The target is dihydroorotase from Bacteroidota, and the sequence shown may be one domain of it. Its binding site spans a helical segment, neighbouring loops and parts of several strands.

Target sequence: MVLTFALTICSFTLFATNNPDVKEGDVLKIGKPIVKEYKHIKFPKSNFIIKRGGIVSYQNIVGSLVLVTGVKEKKDGTKIVKISRNDGGRFFGSHTVVKVDIDNALKSGELIVH

Starting minibinder, 90 residues: GYLYLDLRYNGRIYSYRIGYTEQLEDELERYLRRVLGRDNVWVDVEFDDDGDIDIFIIVEASNGRLYQIDLEAEEDENYSYRIDFDELFQ

Folding the sequences together gives this model.
Amino acid sequence: MVLTFALTICSFTLFATNNPDVKEGDVLKIGKPIVKEYKHIKFPKSNFIIKRGGIVSYQNIVGSLVLVTGVKEKKDGTKIVKISRNDGGRFFGSHTVVKVDIDNALKSGELIVH
Amino acid sequence: GYLYLDLRYNGRIYSYRIGYTEQLEDELERYLRRVLGRDNVWVDVEFDDDGDIDIFIIVEASNGRLYQIDLEAEEDENYSYRIDFDELFQ
Repeated sequence: MVLTFALTICSFTLFATNNPDVKEGDVLKIGKPIVKEYKHIKFPKSNFIIKRGGIVSYQNIVGSLVLVTGVKEKKDGTKIVKISRNDGGRFFGSHTVVKVDIDNALKSGELIVH
Repeated sequence: GYLYLDLRYNGRIYSYRIGYTEQLEDELERYLRRVLGRDNVWVDVEFDDDGDIDIFIIVEASNGRLYQIDLEAEEDENYSYRIDFDELFQ
């Protein structure tokens, strides 16, 4: 206990993620991308969207609600979640589910706890 | 590493092996279109910096319904998947 307290001032910032634990069934909101594109939400690539005759635009997706449909932890500790649109629609007319690096998406504001 | 695919369509089995190259997306898409005899198949491949590979296959059935098939792979590993289109399209 005392040893944990002394190390924990540095360790609290290192041990705990500051992000809430996300689980299946949670609803999240899509925030703004960090730059022009999302880095942590793995939306279909621009070339895929174009070859299906779509338009690469994120303007209409900001603020959309998404449902967490799966959670997985990679061997390196990275948490990957699967999300679908809460309204049952498709991302860009094709993908019903996409993957997210959830901790970084929450830290960056690409996803927001709803 | 290599991706090994066993595809079932119209009662036939098609076996394919493909490497994790920059042409994976286009090569797999062409192969699937040839097996299914249709152009409404699209492949989206993402190579992550850590060597993970995510493969998304979108297939439109004759009734217009879209199906998404997700395959996962890693560059240094071999992966085997079976895709049963006869079962998927029922």

The site includes target K42 to K45 in a loop, N47, F48, K51 and R52 in the helical segment, R90 and G93 to V97 in another loop, and K72, K74 and K99 on strands. The binder faces it with helix 1 and strands 3 to 5. All structures and outcomes here come from computational prediction, not from measurement. Each candidate carries a single change to the binder and is compared with the baseline, the best design up to that point.

## Candidate 1: D44Y

Against the target, the D44Y form is predicted to perform worse than the baseline. Binder D44, on strand 3, rests against target F48. The tyrosine variant cannot be placed reliably, so crowding by the larger ring is only a possible explanation. The starting design remains the baseline.

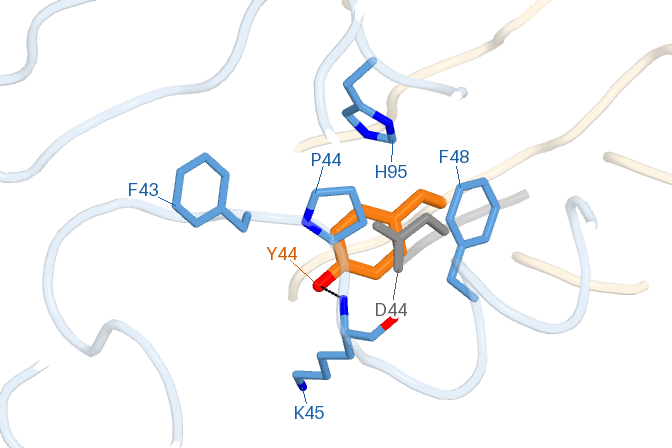
Binder change D44Y is shown with the old side chain in gray, the new one in orange, and target F43, P44, K45, F48 and H95 in blue. Dashes in these pictures mark polar contacts in a single prediction; the text follows the consensus of the predictions, so the two can differ.

## Candidate 2: E29R

Following E29R, predicted binding is greatly reduced. Binder E29, on helix 1, forms a salt bridge with target K51. No dependable complex emerges for the variant, but reversing the charge presumably turns that attraction into repulsion. E29 is retained.

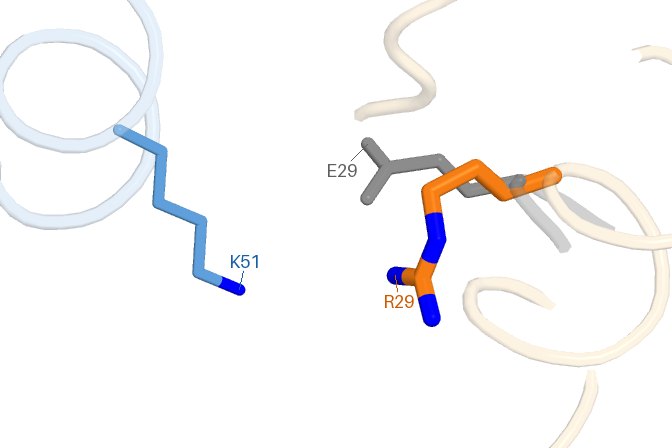
Binder change E29R is shown beside target K51.

## Candidate 3: V43E

The V43E variant is expected to engage the target less strongly than the baseline does. The backbone of binder V43, on strand 3, hydrogen-bonds to target K51. Glutamate loses this bond and only grazes target F48, while binder E25 loses its hydrogen bond to target N47. Valine, which favors strand geometry, may hold the backbone in position, and it stays.

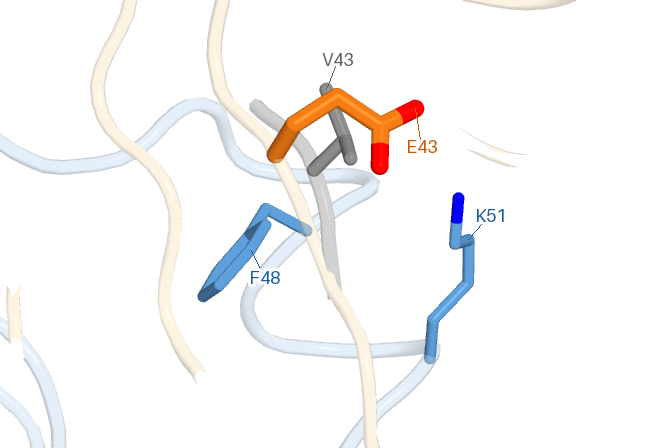
Binder change V43E appears with target F48 and K51.

## Candidate 4: D44K

The D44K form is computed to perform far worse than the baseline and is set aside. Aspartate lies against target F48, whereas the contacts of lysine are uncertain because the variant has no reliable placement. A positive charge plausibly fits poorly so near target K45.

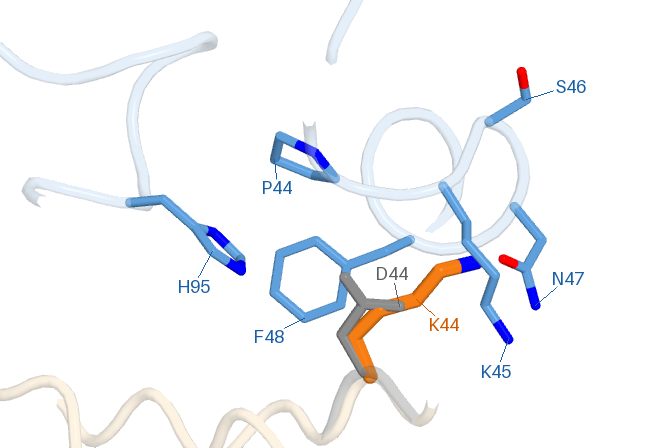
Binder change D44K, with the variant laid onto the earlier design's pose, is shown near target P44, K45, F48 and H95.

## Candidate 5: V43Q

With V43Q, modelled binding is reduced, and valine is kept. The complex is too uncertain to show whether the backbone hydrogen bond to target K51 survives. Since neutral glutamine and charged glutamate both fall short, loss of valine's compact, branched shape is a likelier shared cause than charge.

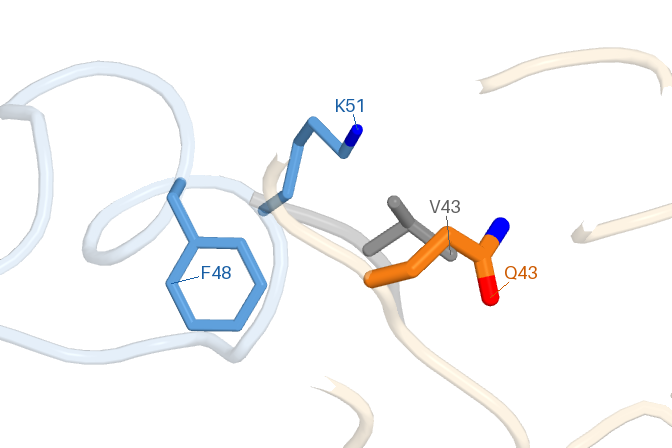
Binder change V43Q is drawn with target F48 and K51.

## Candidate 6: E29F

The E29F variant is predicted to engage the target far less strongly than the baseline does. Phenylalanine cannot replace the salt bridge to target K51, and the variant's bound arrangement is unresolved. Together with E29R, this suggests that removing the acid is costly even without adding a positive charge. The baseline stands.

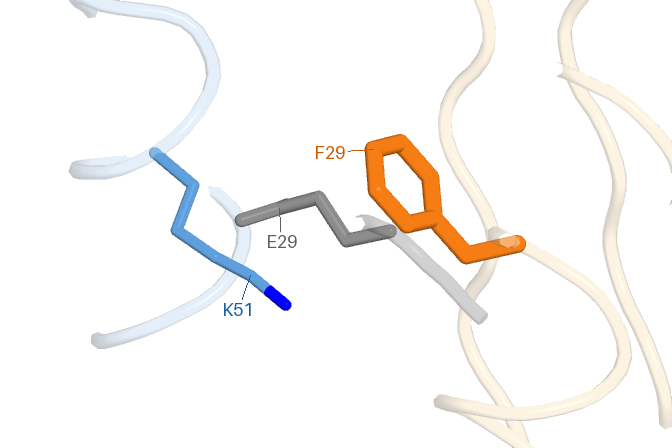
Binder change E29F appears next to target K51.

## Candidate 7: D44E

Against the target, the D44E form is expected to perform on a par with the baseline. The longer acid still meets target F48, adds packing against target P44 and K45, and hydrogen-bonds to target H95 and the K45 backbone. Binder E25, however, loses its hydrogen bond to target N47, which may offset these gains. The change is not carried forward.

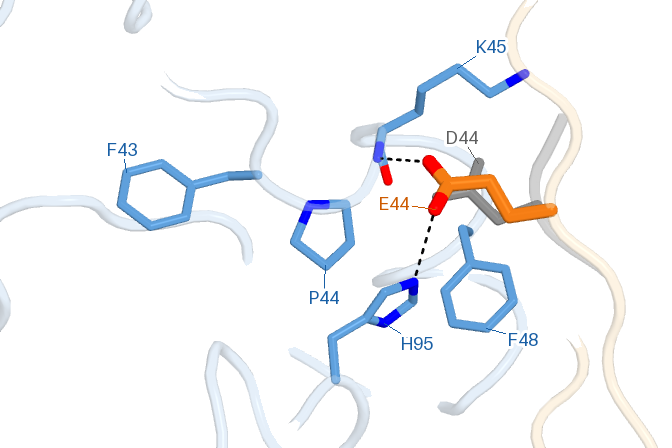
Binder change D44E is shown among target F43, P44, K45, F48 and H95.

## Candidate 8: E46Q

Following E46Q, predicted binding is greatly enhanced. Binder E46, on strand 3, only brushes target K42 and K45. Glutamine hydrogen-bonds to the backbone of target F43 and lies against K45, while binder D48 gains a salt bridge with target K42. An amide can donate a hydrogen bond where a carboxylate cannot, which may explain why a neutral residue suits this spot despite the nearby lysines. This candidate becomes the baseline.

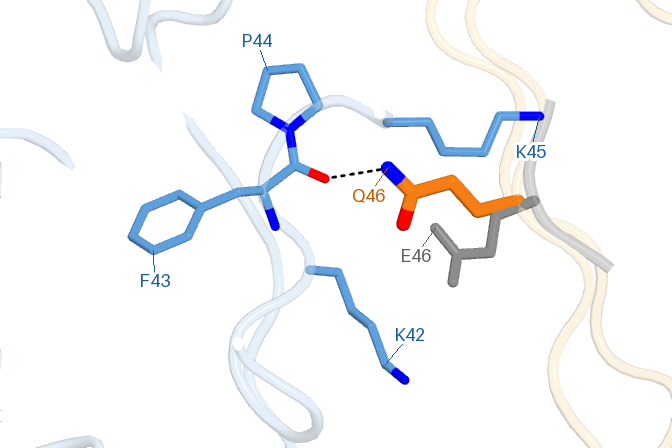
Binder change E46Q is drawn alongside target K42, F43, P44 and K45.

## Candidate 9: L66S

The L66S variant is computed to engage the target less strongly than the baseline does. Binder L66, on strand 5, packs against target R90 and hydrogen-bonds to it through the backbone. Serine offers R90 a hydrogen bond without the packing. Binder I58 also loses contact with target S94, although binder E60 gains a salt bridge with target R52. The lost nonpolar contact seems to matter more, and leucine stays.

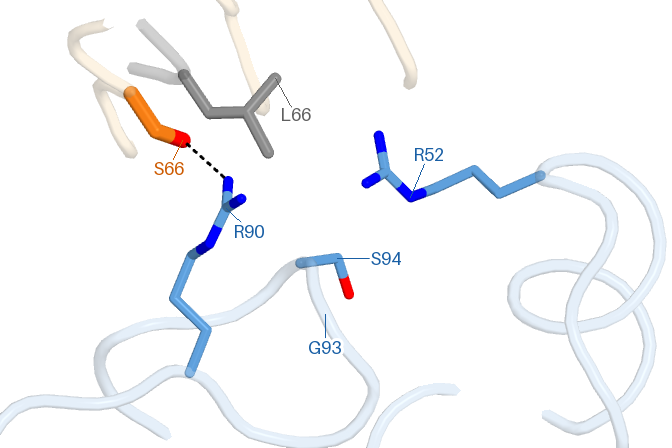
Binder change L66S appears with target R52, R90, G93 and S94.

## Candidate 10: Q46A

The Q46A form is predicted to perform worse than the baseline. Alanine gives up the hydrogen bond to the target F43 backbone and scarcely reaches target K45. The salt bridge from binder D48 to target K42 disappears, while one forms from binder D44 to target K45. Glutamine thus appears to contribute more than the absence of a charge, and it is kept.

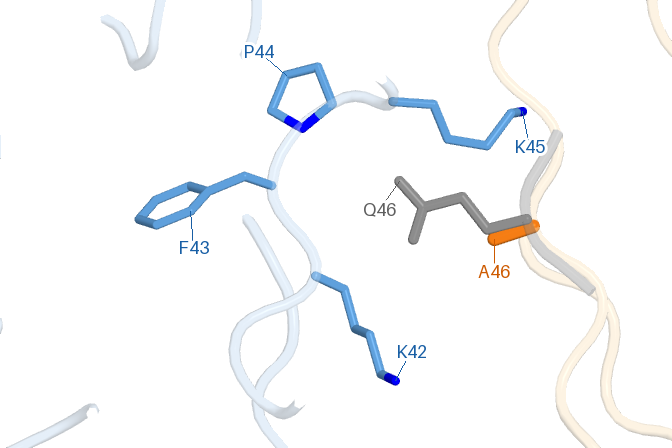
Binder change Q46A is shown beside target K42, F43, P44 and K45.

## Candidate 11: D50N

After D50N, modelled binding is essentially unaltered. Binder D50, in a loop, pairs with target K74 but also sits near the like charge of target D76. Asparagine drops the salt bridge and hydrogen-bonds to D76 instead. The lost attraction and relieved repulsion may roughly cancel, and the baseline keeps D50.

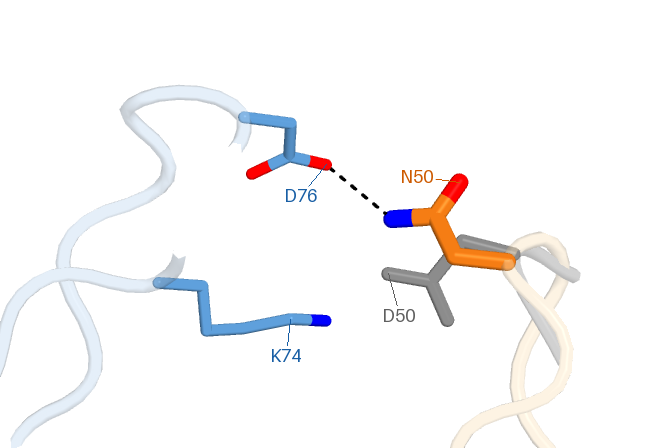
Binder change D50N is drawn with target K74 and D76.

## Candidate 12: F56V

The F56V variant is expected to engage the target more strongly than the baseline does. Both phenylalanine and valine at this strand 4 position pack against target H95, and a salt bridge between binder E74 and target K75 is lost. These contacts do not explain the gain, though valine's preference for strands could contribute. F56V joins E46Q in the baseline.

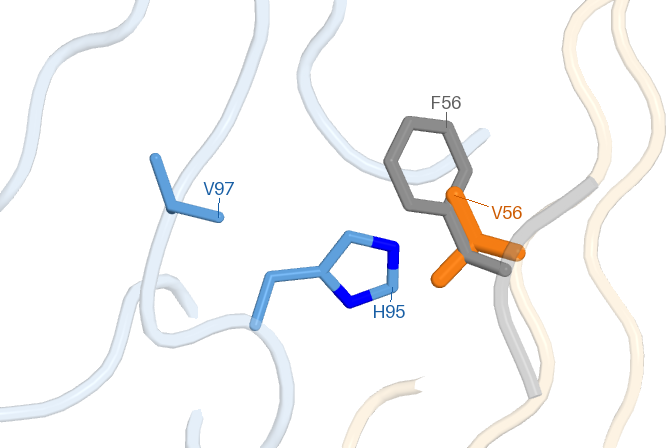
Binder change F56V appears beside target H95 and V97.

## Candidate 13: D44P

Against the target, the D44P form is computed to perform far worse than the baseline. Proline still touches target F48, but binder E25 loses its salt bridge to target K45 and hydrogen bond to target N47, and binder W42 parts from target K51. Binder E74 regains its pairing with target K75. Proline lacks a backbone NH and may distort strand 3, disturbing the surrounding interface. D44 remains.

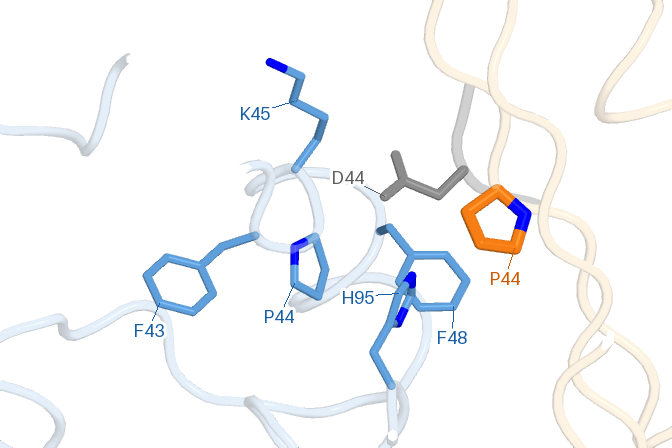
Binder change D44P is shown among target F43, P44, K45, F48 and H95.

## Candidate 14: W42F

Following W42F, predicted binding is reduced. Binder W42, on strand 3, lies against target F48, K51 and R52, and phenylalanine keeps the same partners. The smaller ring probably covers less of this surface, where aromatic and cationic side chains can both interact well with a broad indole. Tryptophan is retained.

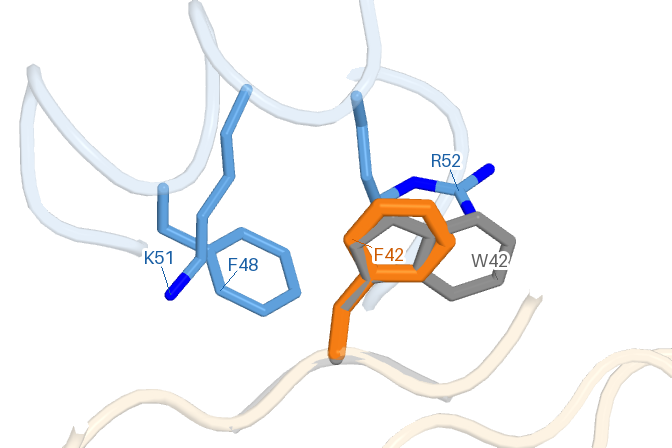
Binder change W42F is drawn with target F48, K51 and R52.

## Candidate 15: W42L

The W42L variant is predicted to engage the target far less strongly than the baseline does, and it is set aside. Leucine still reaches target F48, K51 and R52, but the hydrogen bonds from binder E25 to target N47 and from the binder V43 backbone to target K51 are lost. The decline from tryptophan through phenylalanine to leucine suggests that a large, flat ring helps seat the target helix.

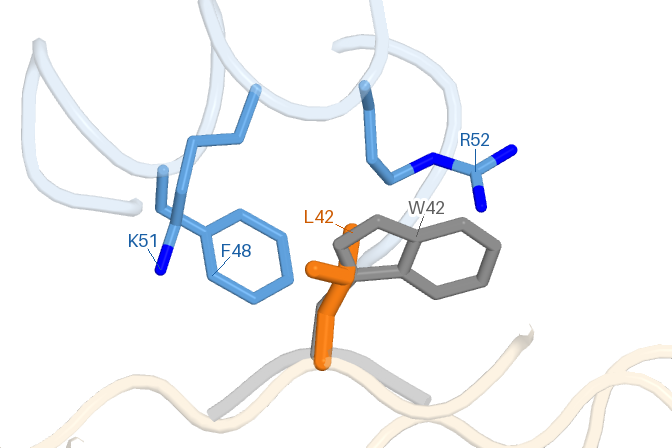
Binder change W42L appears against target F48, K51 and R52.

## Candidate 16: I58V

The I58V form is expected to perform about as well as the baseline. Binder I58, on strand 4, contacts target F48, S94 and H95, whereas the shorter valine reaches only F48. The contacts with the target loop therefore seem to add little at this position. The baseline keeps isoleucine.

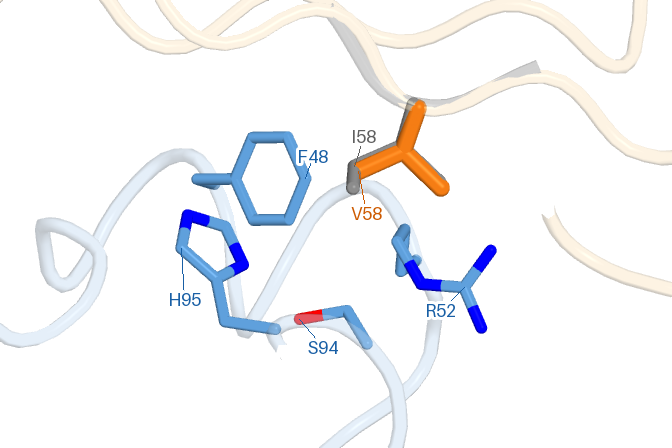
Binder change I58V is shown with target F48, R52, S94 and H95.

## Candidate 17: D70L

With D70L, computed binding is about the same. Binder D70, on strand 5, skims target V97, and leucine makes similarly faint contact with target K82 and K99. Elsewhere, binder D44 and D54 gain packing against target H95 and K99, respectively, while binder D48 loses its salt bridge to target K42. The position appears peripheral, and the change is not adopted.

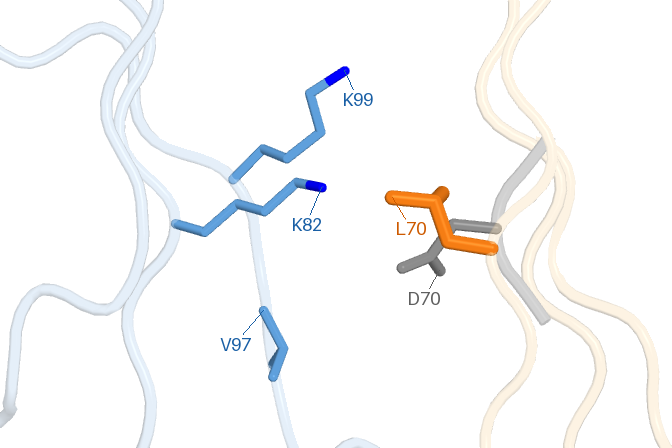
Binder change D70L is drawn near target K82, V97 and K99.

## Candidate 18: L66Q

The L66Q variant is modelled as engaging the target less strongly than the baseline does. Glutamine preserves packing against target R90 and hydrogen-bonds to target R52, R90 and the S94 backbone. As with serine, however, the bond from the binder backbone to R90 is gone, as is the contact of binder I58 with S94. Leucine may support a local fit that extra polar contacts cannot replace, and it stays.

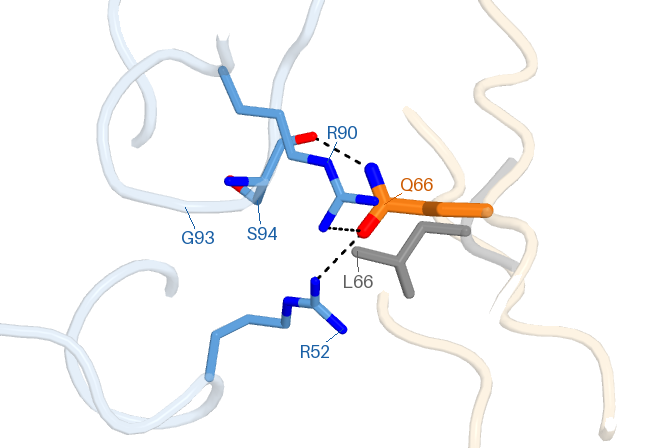
Binder change L66Q appears among target R52, R90, G93 and S94.

## Candidate 19: I58Y

Against the target, the I58Y form is predicted to perform far worse than the baseline. Tyrosine keeps contact with target S94 and reaches target R52, but leaves target F48 and H95. Because valine loses H95 without evident cost, the likelier causes are the loss of F48 and the bulk of the ring. I58 is retained.

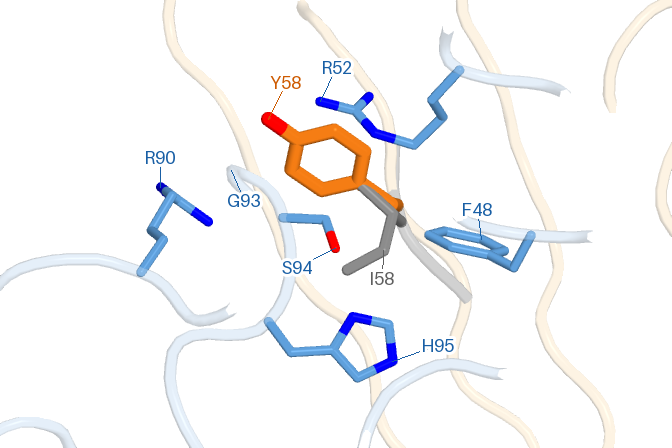
Binder change I58Y is shown with target F48, R52, R90, G93, S94 and H95.

## Final design and target preferences

The best design overall carries E46Q and F56V, and its predicted binding is far better than that of the starting design, with a confidently modelled interface.

Final sequence: GYLYLDLRYNGRIYSYRIGYTEQLEDELERYLRRVLGRDNVWVDVQFDDDGDIDIVIIVEASNGRLYQIDLEAEEDENYSYRIDFDELFQ

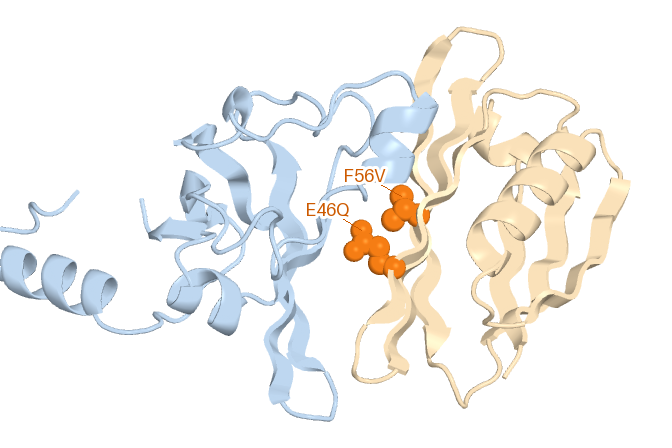
The whole final complex is shown with the target in pale blue, the binder in pale orange, and side chains that differ from the start as orange spheres.

The predictions favor a binder that packs around target F48 and H95 and meets the surrounding lysines with acids. Binder E29, opposite target K51, is the clearest case for an acid. Binder E25, D48, D52, D54 and E72 also form salt bridges, although no candidate tests them directly.

On binder strand 3, the favored side chains are a large aromatic at 42, valine at 43, an acid at 44, and glutamine at 46, where it can bond to the target backbone. On strands 4 and 5, the predictions favor aliphatic residues: valine over phenylalanine at 56, isoleucine or valine at 58, and leucine at 66. Binder positions 50 and 70 tolerate the changes tried.

The predictions argue against removing the binder's acid at 29, shrinking the ring at 42, placing long polar residues at 43, or putting tyrosine, lysine or proline at 44. They also disfavor glutamate or alanine at 46, tyrosine at 58, and serine or glutamine at 66, even where new hydrogen bonds form.